The binder covers a surface of a GntR family transcriptional regulator from Erysipelotrichaceae made up of a long loop, neighboring helices, short strands and the start of the chain. It is a nanobody, numbered here sequentially rather than by an antibody scheme.

Target sequence: MKILISNYSSLPIYEQIREQIKEAILKGEIEPGSMLPSIRVLASQCKVGVITVKRAYEELEKEGLIFNRQGKGCFVKEINQEEVIKLYEQQLKEQIKELCRFCKEHAISETRMLALIEECKEEE

Starting nanobody: QVQLQESGGGLVQPGGSLRLSCAASGDISRVFRMGWYRQAPGHQRELVAVKRIFGSEKYTESVKGRFTISRDNARKMVYLQMNSLKPEDTAVYYCNARASNPEVNIFETDDYWGQGTQVTVSS

Predicted structure:
């Protein structure tokens, strides 16, 4: 799987790179401990500026998903399944909070919200 | 290109110990994981233990507490200390090195294998 850049996305390019690498790490599609491309190589492959890739890598490092070893490169950090689940649960919590705020703002009852959730489960 | 050479196999009685060694040579700069696999007659090759260069060690359930993987960076060696050996541990043991291919595809890795060393546990 390659990194795909869309000029029609509302996300900045560095964010598109960050999200795709993050999801690949969390799904186990990039093996823990393996090396990522150098900033220059990835910038060339994606046809973007070096600063864009550097920013994406810096954000991934701040999130604890990759680490740098000076002179050796950038590597995928090993995270355990419990940590991965907690990260997804936190993301889900934030989405639920936004859903609850939307319902209150538009006078949608809790009962109606739960009914809609059940409908979405059936639709796939 | 990575070359691996195993040693240390042999015949041992149940409850005994053996230490396998694997010397790595060649272009090892991209190797990020080394480990041991084994294959018994009529079975598929299975993971025994792995050690990531910048990470943890992992063991298959049947060898936990009995086997220990270790590395000597100075000698570029990987070891498998096998204690409390059982007849079911009888197999050919292969050293493995896994290397990154980030310039081609971040999702691709290369596996390198030694020729194997026989471990036989019988009374």
């Amino acid at each position: 799987m390659k990194i795909l850049i869309s000029n029609y996305s509302s996300l900045p390019i560095y964010e598109q790179i960050r999200e795709q690498i993050k999801e690949a790490i969390l799904k186990g599609e990039i093996e823990p401990g393996s090396m990522l491309p150098s900033i220059r190589v990835l910038a060339s492959q994606c046809k973007v500026g070096v600063i864009t890739v550097k920013r994406a890598y810096e954000e991934l490092e701040k999130e604890g998903l990759i680490f740098n070893r000076q002179g050796k490169g950038c590597f995928v950090k090993e995270i355990n399944q419990e940590e991965v689940i907690k990260l997804y649960e936190q993301q889900l919590k934030e989405q639920i909070k936004e859903l609850c705020r939307f319902c209150k703002e538009h006078a949608i009852s809790e009962t109606r919200m739960l009914a809609l959730i059940e409908e979405c489960k059936e639709e796939e | 290109q990575v070359q691996l050479q195993e040693s240390g196999g042999g015949l041992v009685q149940p409850g005994g110990s053996l230490r396998l060694s694997c010397a790595a040579s060649g272009d090892i700069s991209r190797v990020f994981r080394m480990g041991w696999y084994r294959q018994a007659p009529g079975h598929q090759r299975e993971l025994v233990a792995v050690k990531r260069i910048f990470g943890s060690e992992k063991y298959t359930e049947s060898v936990k507490g009995r086997f220990t993987i270790s590395r000597d960076n100075a000698r570029k060696m990987v070891y498998l200390q096998m204690n409390s050996l059982k007849p079911e541990d009888t197999a050919v043991y292969y050293c493995n090195a896994r290397a990154s291919n980030p310039e081609v595809n971040i999702f691709e890795t290369d596996d390198y294998w030694g020729q194997g060393t026989q471990v036989t546990v019988s009374s």

All structures and effects described here are computed predictions about the interface, not measurements. Each variant is compared with the parent sequence, the best design up to that point. Mutations are always in the binder, and the residues they contact are the target's.

What does Phe32Tyr + Ser56Arg + Pro102Ser do? In the parent, Phe32 in CDR1 lies against target Glu31, Gly33 and Ser34, Ser56 in CDR2 hydrogen-bonds to Glu78, and Pro102 in CDR3 rests on Pro37.

Result: Predicted affinity falls, and the binder cannot be placed reliably. All three loops change together, so no single mutation can be blamed.

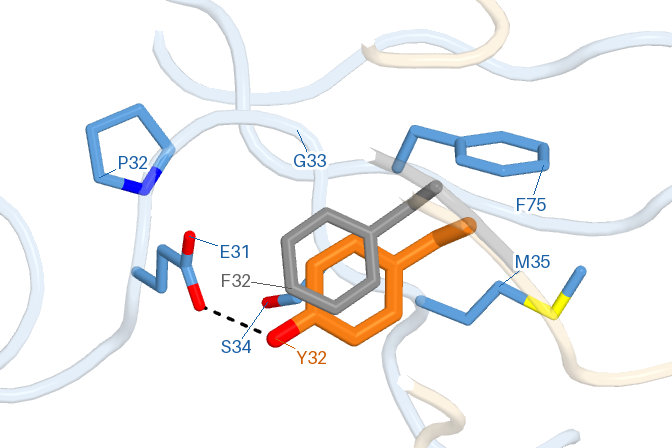
Phe32Tyr beside target Glu31, Gly33 and Ser34, with the old side chain gray, the new one orange and target residues blue. These views use one predicted model apiece and draw its polar contacts as dashes; some don't hold up in repeat predictions, and the text doesn't count them.

How does Arg52Lys + Ile106Arg fare? Arg52 in CDR2 forms salt bridges with target Glu31 and Glu78, and both touches Pro32 and hydrogen-bonds to its backbone. Ile106 in CDR3 contacts Pro37.

Result: Predicted binding is much weaker, with no dependable pose. Lysine keeps the charge at 52, whereas arginine brings a new one to a nonpolar contact, which may be the greater disturbance.

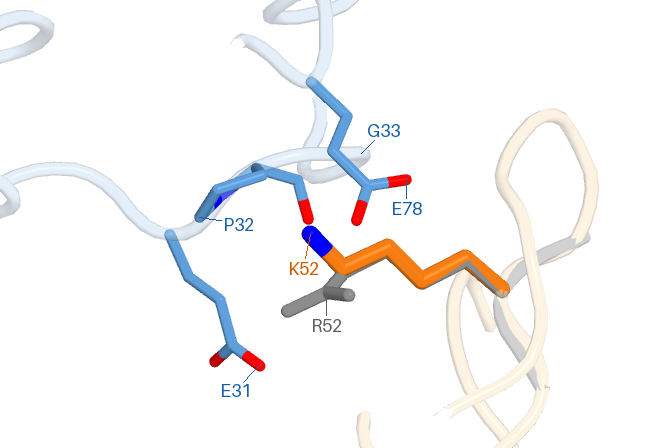
Arg52Lys laid onto the parent's pose, near target Glu31, Pro32 and Glu78.

What about Phe32Ile + Glu103Phe + Phe107Tyr? Phe32 covers target Glu31, Gly33 and Ser34. In CDR3, Glu103 only grazes Val41 and Gln45, while Phe107 sits against Met1, Ala24, Glu29 and Ile30.

Result: This variant is expected to be a far weaker binder, and its position is uncertain. Losing the flat ring at 32 or adding a hydroxyl among largely nonpolar neighbors at 107 could contribute.

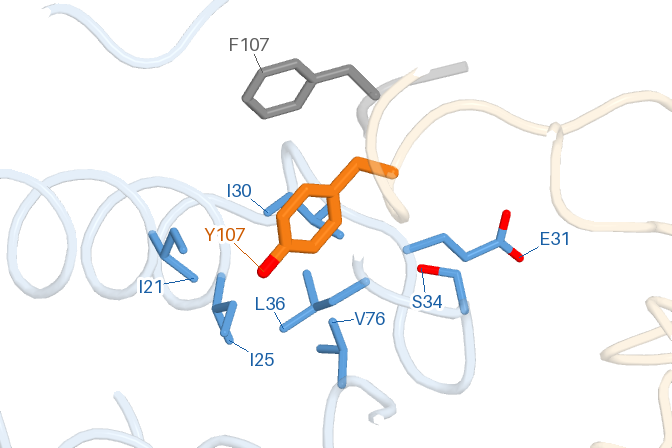
Phe107Tyr laid onto the parent's pose, near target Ile21, Ile30 and Leu36.

What follows from Phe32Arg + Arg52Ile? The mutations replace the ring lying on target Glu31, Gly33 and Ser34 and the arginine bridging Glu31 and Glu78.

Result: The pair is predicted to destabilize the complex greatly, and no trustworthy pose emerges. This variant alone cannot separate the two effects.

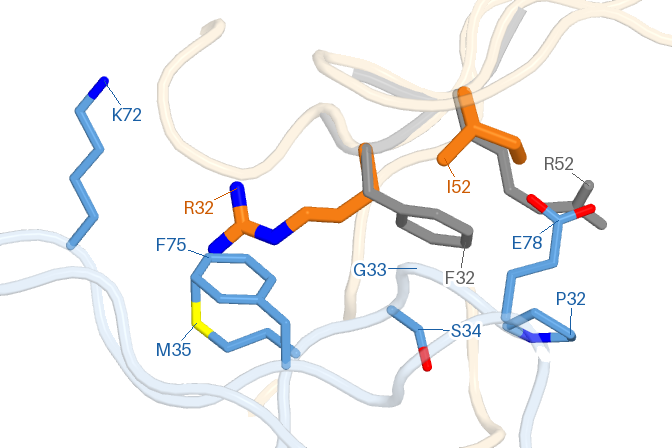
Arg52Ile and Phe32Arg laid onto the parent's pose, near target Pro32, Gly33, Ser34 and Glu78.

What does Ser100Thr do by itself? Ser100 in CDR3 touches target Met35 and hydrogen-bonds to its backbone.

Result: Predicted affinity is essentially unchanged. Threonine still touches Met35 but loses the hydrogen bond. Binder Phe54, Ile106 and Phe107 pick up Lys72, Gln45 and Ile3 respectively, while Pro102 leaves Pro37 and Phe107 leaves Ala24. Gains and losses seem to cancel, so Ser100 stays.

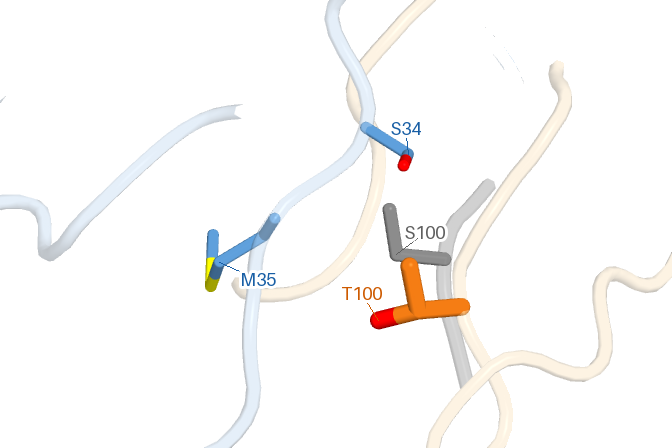
Ser100Thr beside target Ser34 and Met35.

How does Ser56Thr + Arg98Lys compare? Ser56 hydrogen-bonds to target Glu78, with one bond involving backbone, and Arg98 in CDR3 lies against Glu31 in a salt bridge.

Result: The predicted effect is negative, and the pose is in doubt. Both mutations preserve the general chemistry, which suggests that exact shape or reach matters at one or both positions.

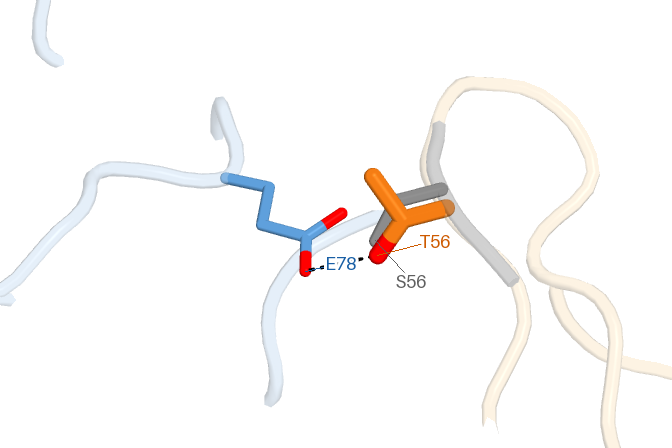
Ser56Thr beside target Glu78.

What happens with Phe54Asn + Ser56Glu + Asn105Arg? Phe54 in CDR2 rests on target Phe67, Arg69 and Phe75, Ser56 bonds to Glu78, and Asn105 in CDR3 brushes Met1.

Result: Predicted affinity falls sharply, leaving no reliable placement. Asparagine probably cannot replace a ring on this aromatic patch, and a glutamate at 56 could repel Glu78.

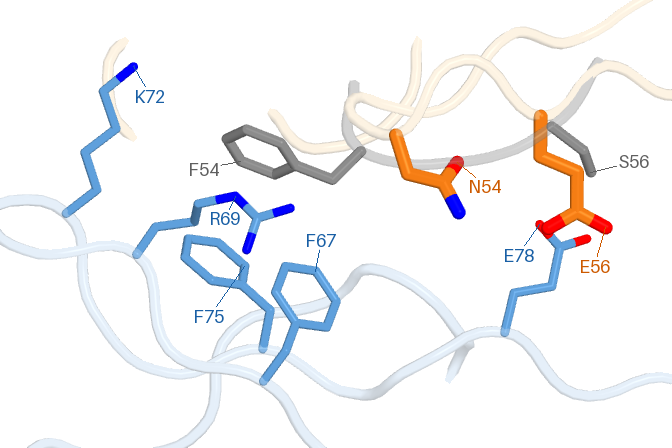
Phe54Asn and Ser56Glu laid onto the parent's pose, near target Phe67, Arg69, Phe75 and Glu78.

What is the effect of Phe107Arg alone? The parent's ring contacts target Met1, Ala24, Glu29 and Ile30.

Result: Predicted binding is far weaker, and the model finds no convincing pose. This single mutation accounts for the loss. Even with Glu29 nearby, the site appears to need a hydrophobic group, probably because burying a charge there is costly.

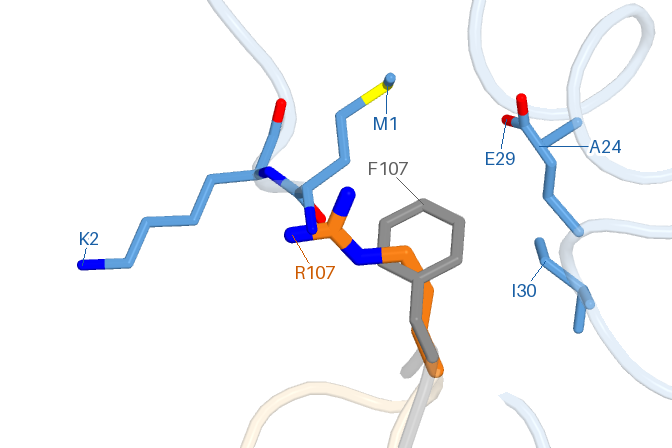
Phe107Arg laid onto the parent's pose, near target Met1, Ala24, Glu29 and Ile30.

Where does Phe54Tyr + Ile106Leu lead? Phe54 lies on target Phe67, Arg69 and Phe75, and Ile106 on Pro37.

Result: Predicted affinity rises, and this variant becomes the parent. Tyr54 keeps all three partners, and Leu106 adds Gln45. Binder Phe107 gives up Ala24 for Ile3, Ile21 and Leu36. A better seating of that ring among hydrophobic side chains may explain the gain, though neither mutation is tested alone.

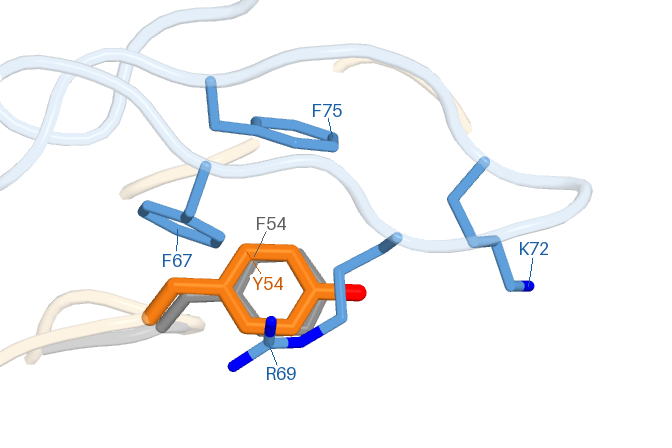
Phe54Tyr beside target Phe67, Arg69 and Phe75.

What does Arg52Ile do on its own in this parent? Arg52 holds salt bridges to target Glu31 and Glu78, plus a contact and a backbone hydrogen bond with Pro32.

Result: The mutation is predicted to stabilize the complex and is carried forward. Ile52 nestles against Gly33 and Glu78, and binder Tyr54 reaches Lys72. Exposed salt bridges often contribute little, and a compact side chain may let CDR2 fit more closely. This casts suspicion on Phe32Arg in the earlier pair, although the parent was different then.

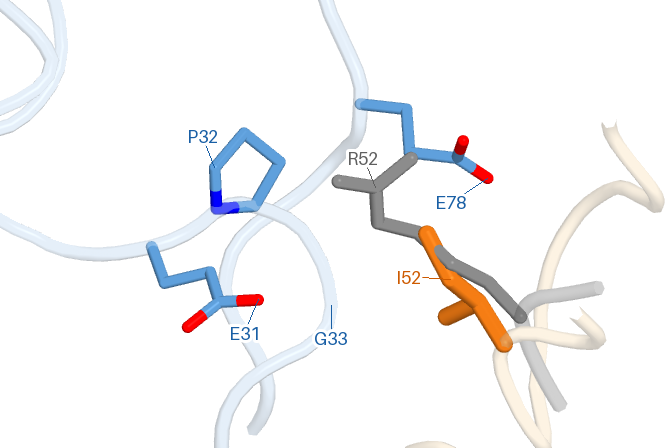
Arg52Ile beside target Glu31, Pro32, Gly33 and Glu78.

How does Ile53Arg + Lys58Ile + Ser100Asn fare? In CDR2, Ile53 has no consistent partner and Lys58 forms a salt bridge with target Glu78. Ser100 touches Met35 and bonds to its backbone.

Result: The variant is expected to be a stronger binder, and all three mutations enter the parent. Arg53 hydrogen-bonds to the Gly33 backbone and leans on Phe75, Ile58 hardly reaches Glu78, and Asn100 keeps the Met35 bond while touching Ser34. Binder Pro102 gains Met35 and Leu36, Ile52 shifts from Gly33 and Glu78 to Pro32, and Tyr54 releases Lys72. A closer grip on the target's long loop plausibly outweighs the lost salt bridge.

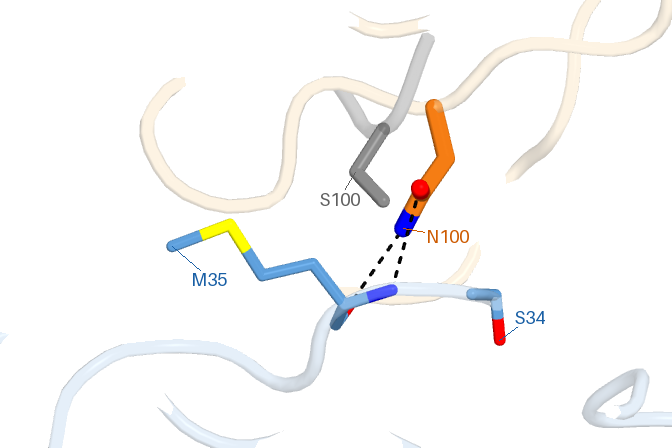
Ser100Asn beside target Ser34 and Met35.

What comes of Gly55Tyr + Asn100Phe + Pro102Met? Gly55 in CDR2 skims target Glu78, Asn100 engages Ser34 and the Met35 backbone, and Pro102 covers Met35, Leu36 and Pro37.

Result: The predicted effect is strongly negative, with no dependable pose. Larger side chains may crowd the interface, and replacing glycine and proline could reshape both loops.

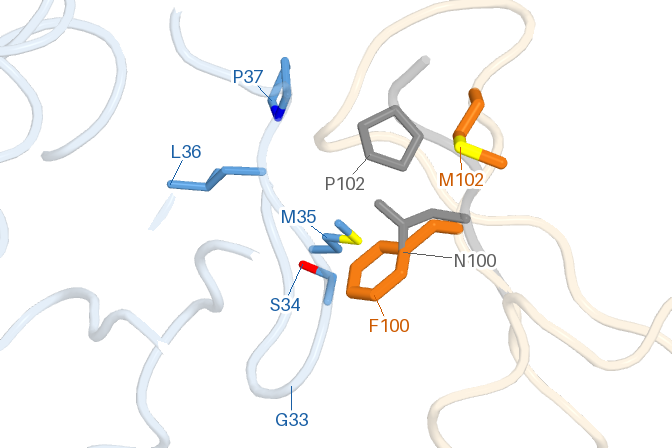
Pro102Met and Asn100Phe laid onto the parent's pose, near target Ser34, Met35, Leu36 and Pro37.

What about Tyr54Thr + Glu103Asp? Tyr54 rests on target Phe67, Arg69 and Phe75, while Glu103 makes only glancing contact with Ser38 and Val41.

Result: Predicted binding is weaker. Thr54 trades those three partners for a hydrogen bond to Glu78, and Asp103 stays peripheral. Binder Arg53 gains contact with Gly33, but Ile52 loses Pro32, Ser56 its backbone bond to Glu78, and Phe107 a contact with Leu42. The missing ring is the likelier cause, since little changes at 103.

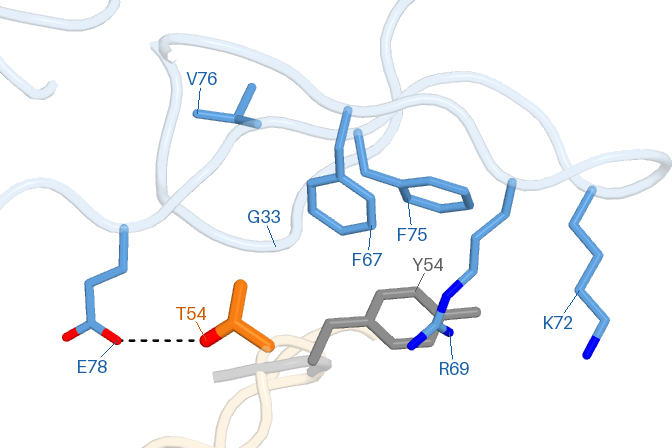
Tyr54Thr beside target Phe67, Arg69, Phe75 and Glu78.

How does Asn100Lys + Leu106Glu compare? Asn100 meets target Ser34 and the Met35 backbone, and Leu106 lies against Pro37 and Gln45.

Result: Predicted affinity drops steeply, and the binder's placement is uncertain. Both mutations bring charge to uncharged partners. Position 106 has now carried each sign of charge in a much weaker predicted binder, though never as the only change.

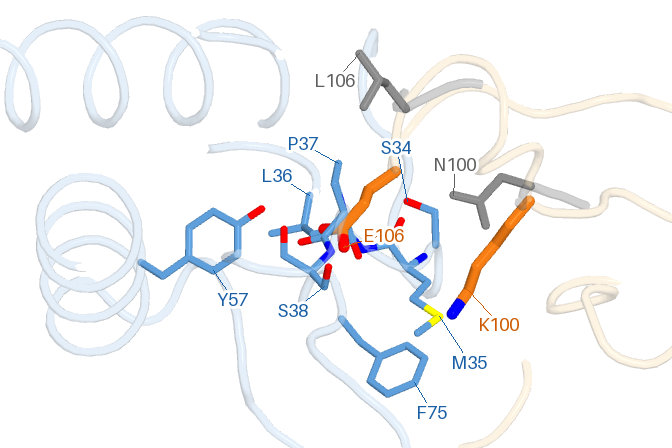
Leu106Glu and Asn100Lys laid onto the parent's pose, near target Ser34, Met35 and Pro37.

What does Leu106Met do? The leucine contacts target Pro37 and Gln45.

Result: The predicted effect is neutral, and Leu106 remains. Methionine touches Ile3, Ile30 and Pro37. Binder Glu103 gains a backbone hydrogen bond with Gln45, but Arg98 packs less against Glu31, and Phe107 exchanges Ile21 and Leu36 for Lys2. The site seems to accept different nonpolar shapes.

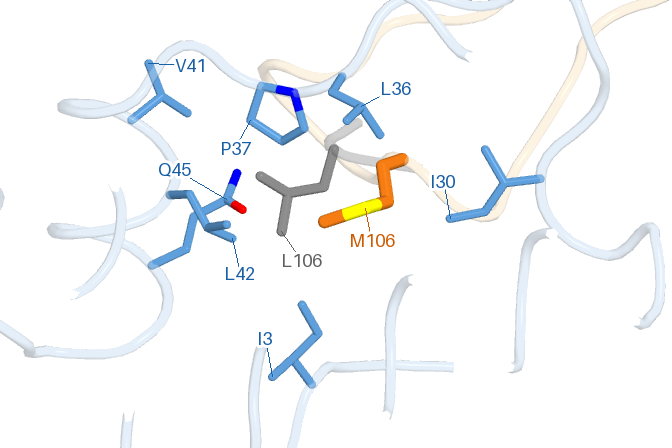
Leu106Met beside target Ile3, Ile30, Pro37 and Gln45.

And Phe107Trp? Phe107 is now surrounded by target Met1, Ile3, Ile21, Ile30, Leu36, Pro37 and Leu42.

Result: Predicted binding stays about the same, so the parent keeps Phe107. Tryptophan meets the same partners, suggesting that the pocket admits a larger ring without rewarding it.

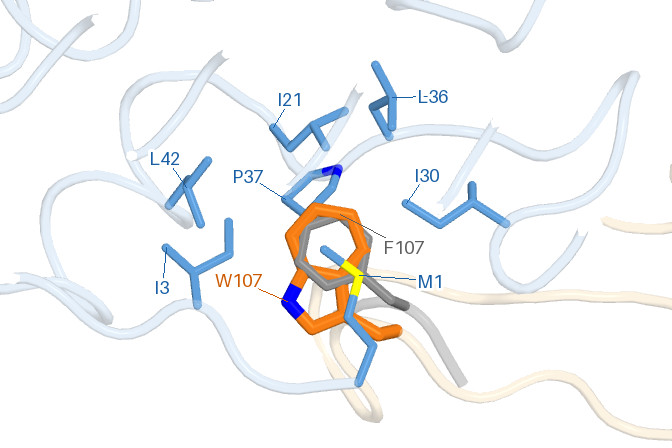
Phe107Trp among target Met1, Ile3, Ile21, Ile30, Leu36, Pro37 and Leu42.

What follows from Arg98Gly + Pro102Tyr + Phe107Ala? Arg98 pairs with target Glu31, Pro102 covers Met35, Leu36 and Pro37, and Phe107 fills the hydrophobic pocket.

Result: These mutations are predicted to destabilize the complex severely, and no reliable pose remains. Emptying the pocket is a likely contributor, alongside the lost salt bridge and added bulk at 102.

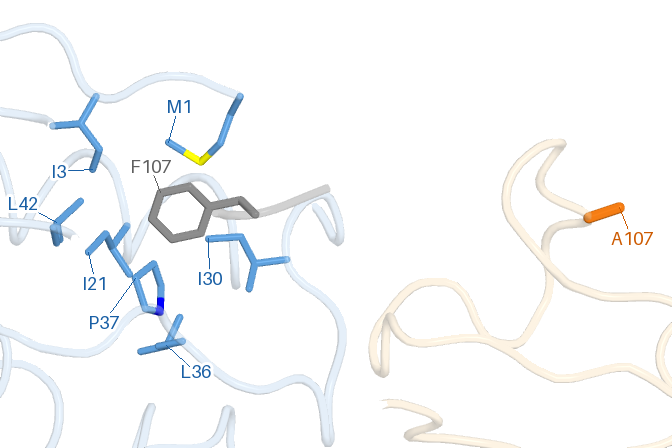
Phe107Ala laid onto the parent's pose, near target Ile3, Ile21, Ile30, Leu36 and Leu42.

The best design overall carries Arg52Ile + Ile53Arg + Phe54Tyr + Lys58Ile + Ser100Asn + Ile106Leu. Its interface is modelled with confidence, and its predicted binding is far stronger than that of the starting nanobody.

Final sequence: QVQLQESGGGLVQPGGSLRLSCAASGDISRVFRMGWYRQAPGHQRELVAVKIRYGSEIYTESVKGRFTISRDNARKMVYLQMNSLKPEDTAVYYCNARANNPEVNLFETDDYWGQGTQVTVSS

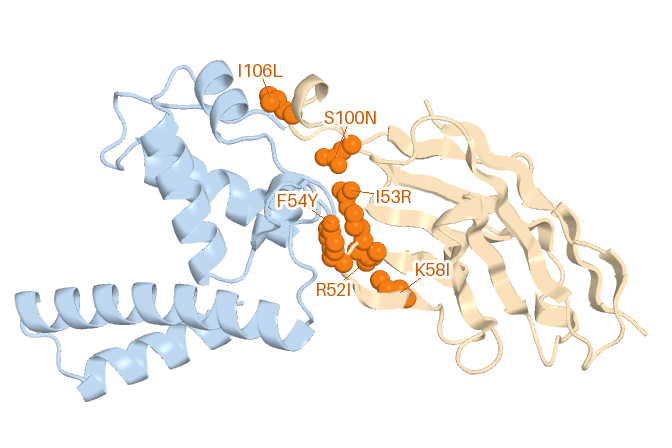
The whole final complex, with the target pale blue, the binder pale orange and side chains that differ from the start as orange spheres.

The predictions favor two aromatic anchors on the binder: phenylalanine or tryptophan at 107, in the pocket lined by target Ile3, Ile21, Ile30, Leu36 and Leu42, and a ring such as tyrosine at 54, against Phe67, Arg69 and Phe75. Leucine or methionine suits 106, beside target Pro37.

Along the target's long loop, they favor isoleucine over arginine at 52 and a small polar residue at 100. Asn100 and Arg53, both bonding to target backbone, arrive together with Ile58, so their separate worth is unknown. Binder Phe32, Ser56, Arg98 and Pro102 are best retained, since every variant changing them is predicted to be weaker, though always with other mutations present.

The predictions argue most clearly against arginine at 107, and more tentatively against charge at 106, small polar residues at 54 and bulk at 100 or 102. Salt bridges from binder positions 52 and 58 appear dispensable, so close packing and bonds to the target's backbone look like better priorities.